# Mutating a nanobody against E2 family protein E

The target was E2 family protein E from a Chloroflexota bacterium.

Target sequence: MTMERRLREVELLRQRYSRVEHGSDLDWLMFKDFPLPSGWDRGSTDILVLIPPGYPETPPDNFYVPNGLRLQSNTVPGNFAEGQEVLGASWAQFSYHAETWTPTHDLWNGDTLVTFMTAVERRLREAN

Starting nanobody (numbered sequentially along the chain): QVQLVESGGGLVQAGGSLTLSCVASGRTSSIKEMGWFRQAPGKEREFVAAITKTGMVKNYADSVKGRFTISRDDAKNTVYLQMNSLKPEETAVYYCAAAEYSDARFEPENIDYWGQGTQVTVSS

Every structure and outcome here was computed rather than measured, so effects on binding are only a model's plausible estimates.

## Design 1

M56R+Y101K outperformed the starting nanobody in silico and became the incumbent. In CDR2, Met56 had rested against target Asp27, Leu50 and Leu87. Arg56 kept the leucine contacts and added hydrogen bonds to the backbone of Asp27 and Ile51, as suits a long side chain with a polar tip. In CDR3, Lys101 lay against target His97, whereas Tyr101 had lacked a steady partner. Either mutation could have supplied the gain.

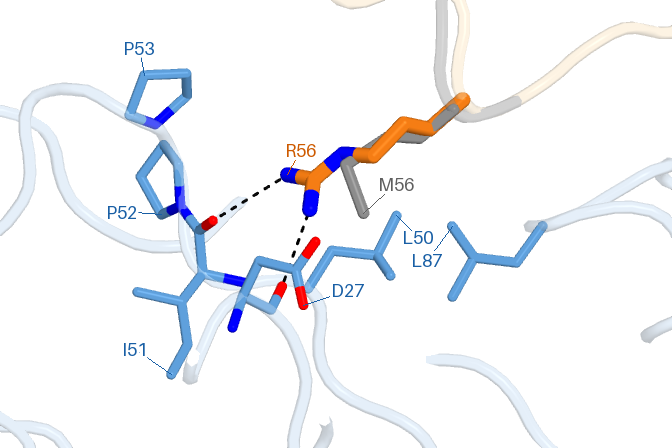
M56R near target Asp27, Leu50, Ile51 and Leu87, with the old side chain gray, the new one orange and target residues blue. These views use one predicted model apiece and draw its polar contacts as dashes; only those that persist from model to model count as bonds in the text.

## Design 2

V57I+N59H+D103Q was strongly disfavored by the calculation. No reliable binding pose emerged. In the incumbent, Val57 sat against target Tyr64 and Val86, Asn59 hydrogen-bonded to Gln84, and Asp103 only grazed Gln93 and Ser95. Larger side chains may have crowded the CDR2 contacts.

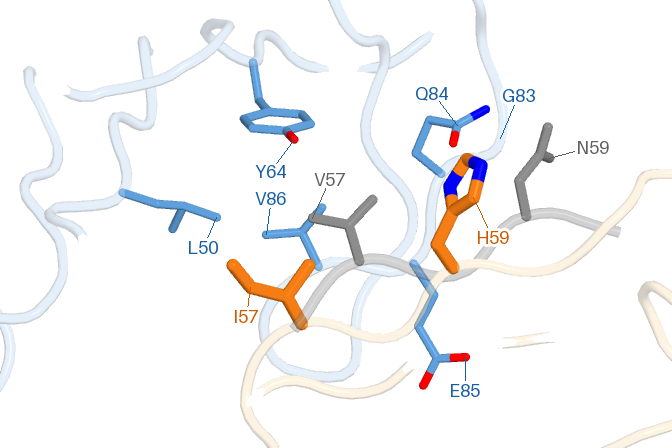
V57I and N59H near target Tyr64, Gln84 and Val86.

## Design 3

R56V+K101S+A104H underperformed badly in silico. The model could not place it with confidence. Valine cannot make Arg56's side-chain hydrogen bonds, serine has less reach than Lys101 toward target His97, and histidine added bulk where Ala104 had fitted against target Gln84 and Gln93.

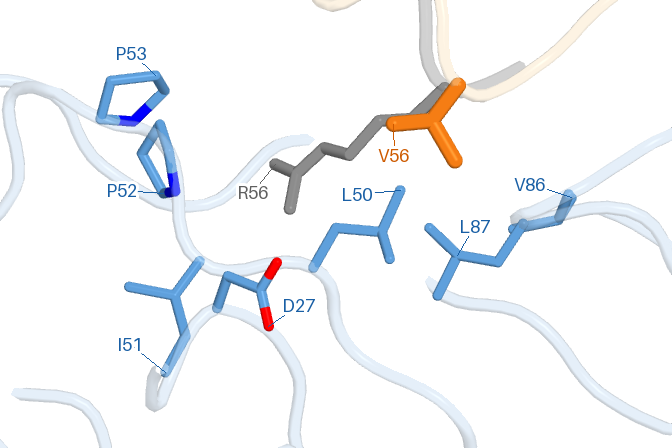
R56V laid onto the incumbent's pose, near target Asp27, Leu50 and Ile51.

## Design 4

R56T+K58R+R105Y was predicted to be very harmful. Its pose was uncertain. Lys58 had lain against target Glu85 and paired with it backbone to backbone, which arginine could in principle also do, while Arg105 had merely brushed Asn79 and Ala81. Shortening Arg56 seemed the likeliest cause, though it was not isolated.

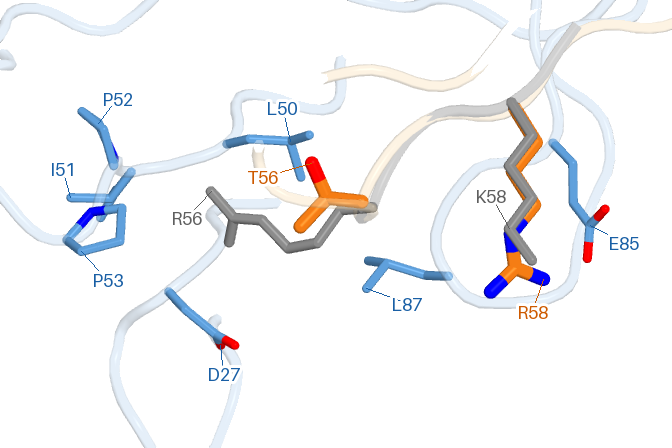
R56T and K58R near target Asp27, Ile51 and Glu85.

## Design 5

The calculation strongly favored E33K+T54D+S102A, which became the incumbent. Lys33 in CDR1 just reached target Gln84, and Asp54 gave up Thr54's contact with Pro53. Ala102 lacked the serine's hydroxyl bond to target Asn62 but kept the backbone bond there, and its backbone traded His97 for Gln93.

Nearby, binder Asp103 now touched Ser95 and hydrogen-bonded to His97, and the Ala104 backbone bonded to Ser95. A better-seated CDR3 may have outweighed the loss of the Arg56–Leu87 and Asn59–Gln84 hydrogen bonds, but no single mutation could be credited.

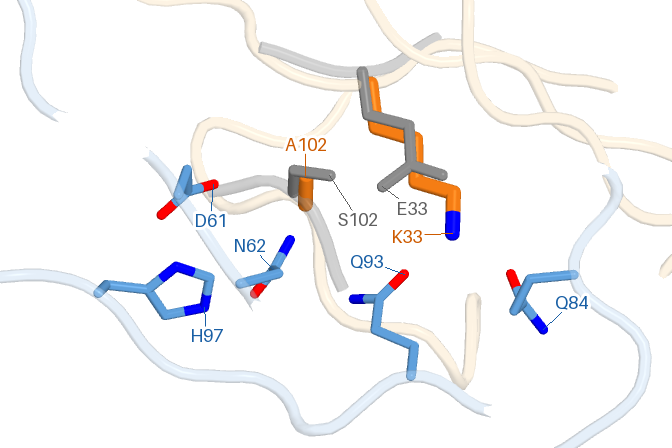
S102A and E33K near target Asp61, Asn62, Gln84, Gln93 and His97.

## Design 6

R56S+V57I fell far short of the incumbent in silico. It yielded no dependable pose. Serine was probably too short to reach the backbone of target Asp27 and Ile51, and isoleucine again enlarged the side chain facing Tyr64 and Val86.

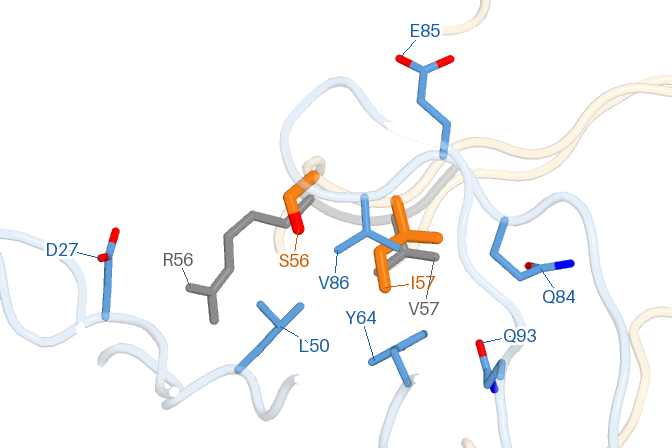
V57I and R56S laid onto the incumbent's pose, near target Asp27, Leu50, Tyr64 and Val86.

## Design 7

K33M+N59G+A104K was heavily disfavored by the calculation. The complex was not confidently modelled. Lys33 had offered little contact to lose, but glycine removed the Asn59 side chain lying on target Gln84. Lysine also put a long, charged group where Ala104 had nestled against target Ala81 and Gln93.

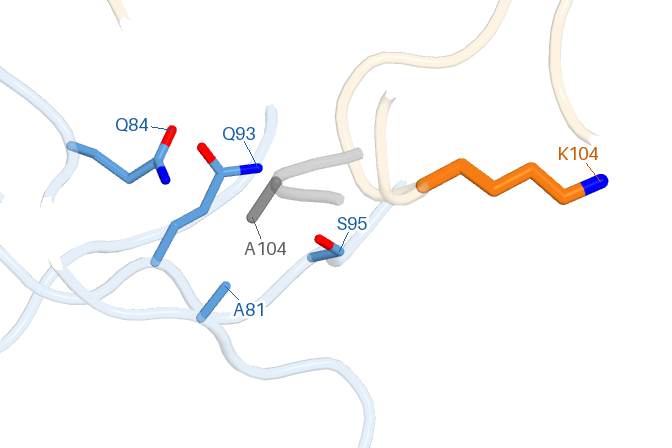
A104K laid onto the incumbent's pose, near target Ala81, Gln84, Gln93 and Ser95.

## Design 8

V57P+K58R+N59D was predicted to do great harm. No convincing pose was found. Proline restricts the backbone and may have distorted the stretch where binder residue 58 paired with target Glu85. Asp59 also brought negative charge toward a strand that was already acidic.

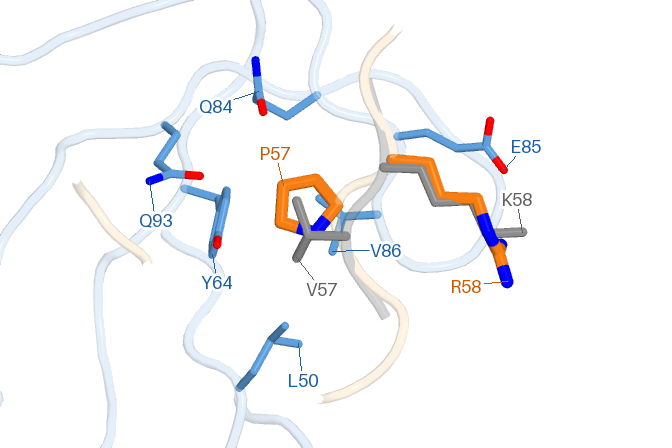
V57P and K58R laid onto the incumbent's pose, near target Tyr64, Glu85 and Val86.

## Design 9

R56K+K101R+D103Y underperformed the incumbent by a wide margin in silico. The pose shifted. Lys56 formed a salt bridge with target Asp27 and contacted Leu87 in place of arginine's bonds to the Asp27 and Ile51 backbone, while Lys58 gained a salt bridge with Glu85.

In CDR3, Arg101 found no steady partner, Tyr103 leaned on target Thr58 with a backbone bond to His97, and Ala102 lost its bonds to Asn62 and Gln93. The new salt bridges apparently could not offset the displaced loop.

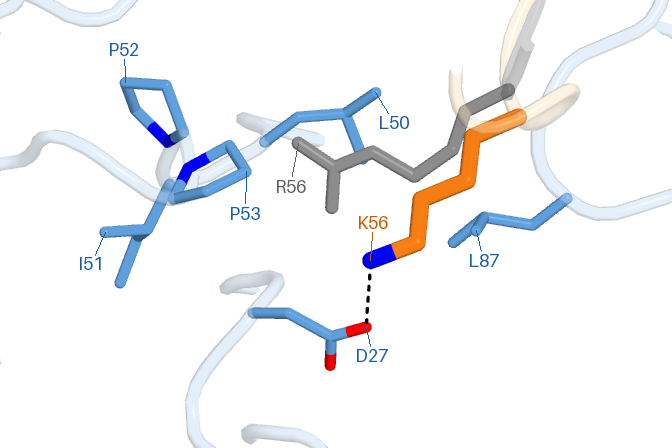
R56K near target Asp27, Leu50, Ile51 and Leu87.

## Design 10

The calculation came down firmly against R56L+K58R+A104Y. The binder's placement was unresolved. Leucine might suit target Leu50 but cannot replace Arg56's hydrogen bonds, and tyrosine was probably too large for Ala104's spot beside Ala81 and Gln93. The effect of Arg58, facing target Glu85, could not be separated.

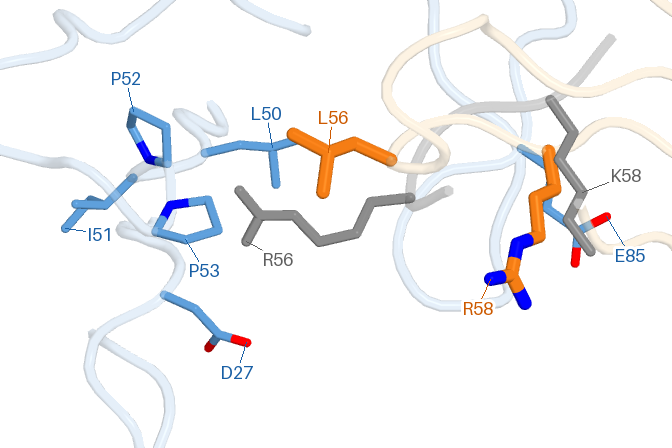
R56L and K58R near target Asp27, Leu50, Ile51 and Glu85.

## Design 11

R105P+E107L was predicted to be highly harmful. Arg105 had only skimmed target Phe80 and Ala81, whereas Pro105 met His97 in a shifted pose. Neither residue at binder position 107 made steady contact. Salt bridges appeared from Lys33 to target Asp61 and from Arg56 to Asp27, but Val57, Asn59 and Lys101 left Tyr64, Gln84 and His97, respectively. Proline may have reshaped CDR3.

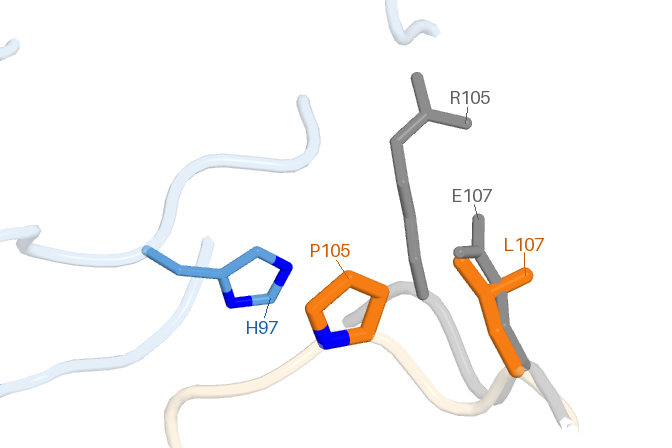
R105P and E107L near target His97, with the old binder laid onto the new pose.

## Design 12

N59Q+A102G+D103N greatly underperformed in silico. Gln59 still lay on target Gln84, Gly102 kept the backbone bonds to Asn62 and Gln93, and Asn103 still bonded to His97. Only the contacts of residue 103 with Ser95 and Lys101 with His97 disappeared, which hardly explained so large a drop. Glycine's flexibility or the loss of aspartate's charge may have contributed.

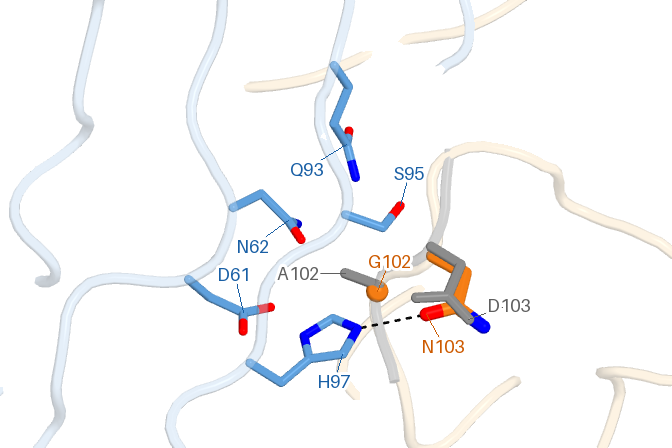
A102G and D103N near target Asn62, Gln93, Ser95 and His97.

## Design 13

K58P+N59Y was sharply disfavored by the calculation. It produced no trustworthy pose. Proline has no backbone NH, so it could have broken Lys58's pairing with target Glu85, and tyrosine was much bulkier than Asn59 against Gln84.

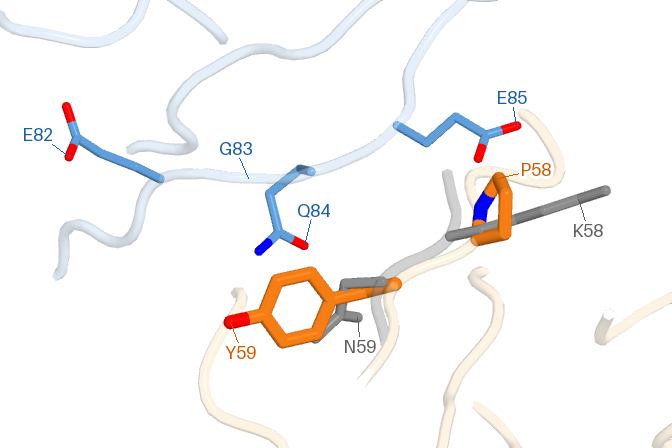
K58P and N59Y laid onto the incumbent's pose, near target Gln84 and Glu85.

## Design 14

R105V+N110D was predicted to be helpful and became the incumbent. Val105 brushed target Ala81, where arginine had brushed both Phe80 and Ala81, and neither Asn110 nor Asp110 had a steady target partner. The contacts did not explain the gain, which might reflect CDR3's own conformation or charge.

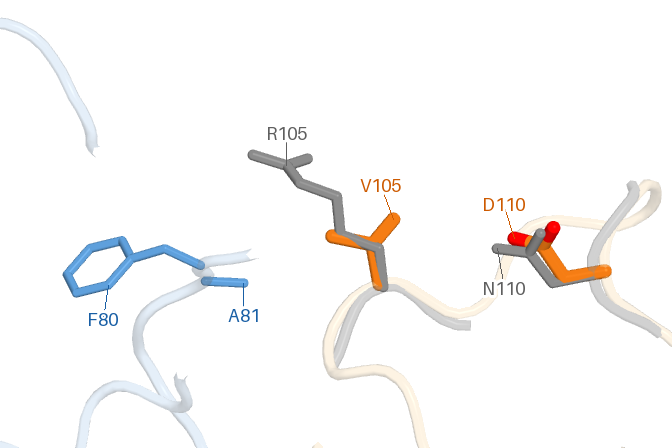
R105V and N110D, shown with target Phe80 and Ala81.

## Design 15

R56M+K101Y+A102N performed far below the incumbent in silico. Restoring the original Met56 preserved contact with target Leu50 but removed the bonds to Asp27 and Ile51, and Tyr101 left His97. Asn102 kept its backbone bond to target Asn62 but not Gln93, while Asp103 lost Ser95. This largely mirrored Design 1, although Asn102 may have added to the cost.

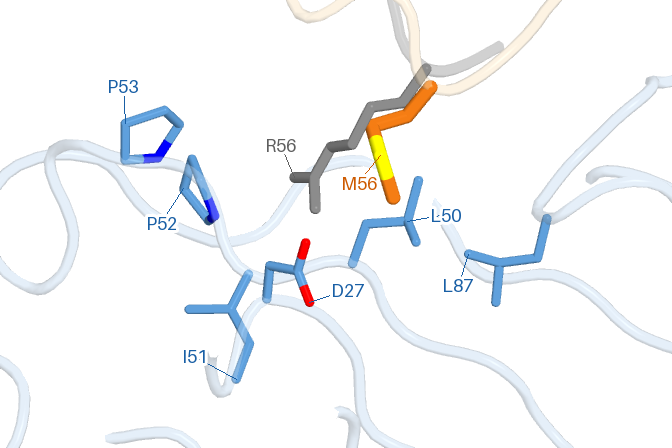
R56M near target Asp27, Leu50, Ile51 and Leu87.

## What the predictions favor

Design 14 was the overall best, carrying E33K+T54D+M56R+Y101K+S102A+R105V+N110D. It far outperformed the starting nanobody in silico, and its interface was modelled with confidence.

Final sequence: QVQLVESGGGLVQAGGSLTLSCVASGRTSSIKKMGWFRQAPGKEREFVAAITKDGRVKNYADSVKGRFTISRDDAKNTVYLQMNSLKPEETAVYYCAAAEKADAVFEPEDIDYWGQGTQVTVSS

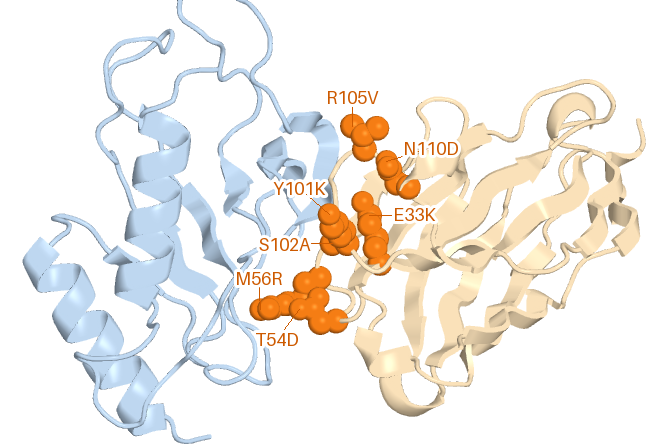
The whole final complex, with the target pale blue, the binder pale orange and side chains that differ from the start as orange spheres.

Binder positions 56–59 and 101–104 carried the modelled interface. Because mutations always came in groups, the preference at each position is an inference.

In CDR2, the predictions favor arginine at 56, long enough to lie on target Leu50 and bond to the backbone of Asp27 and Ile51. They also favor a compact, hydrophobic Val57 against Tyr64 and Val86, Lys58 with its backbone paired to Glu85, and a modest, polar Asn59 on Gln84.

In CDR3, they favor Lys101 against target His97 and Asp103 against Ser95 and His97. Small alanines suit positions 102 and 104, whose backbones bonded to target Asn62, Gln93 and Ser95. At the margins, Lys33, Asp54, Val105 and Asp110 belonged to favored combinations despite making little or no contact.

The calculation disfavored designs that replaced Arg56, enlarged Ala104, swapped Ala102 for glycine or asparagine, or put proline at 57, 58 or 105. Extra salt bridges did not rescue designs whose pose had shifted.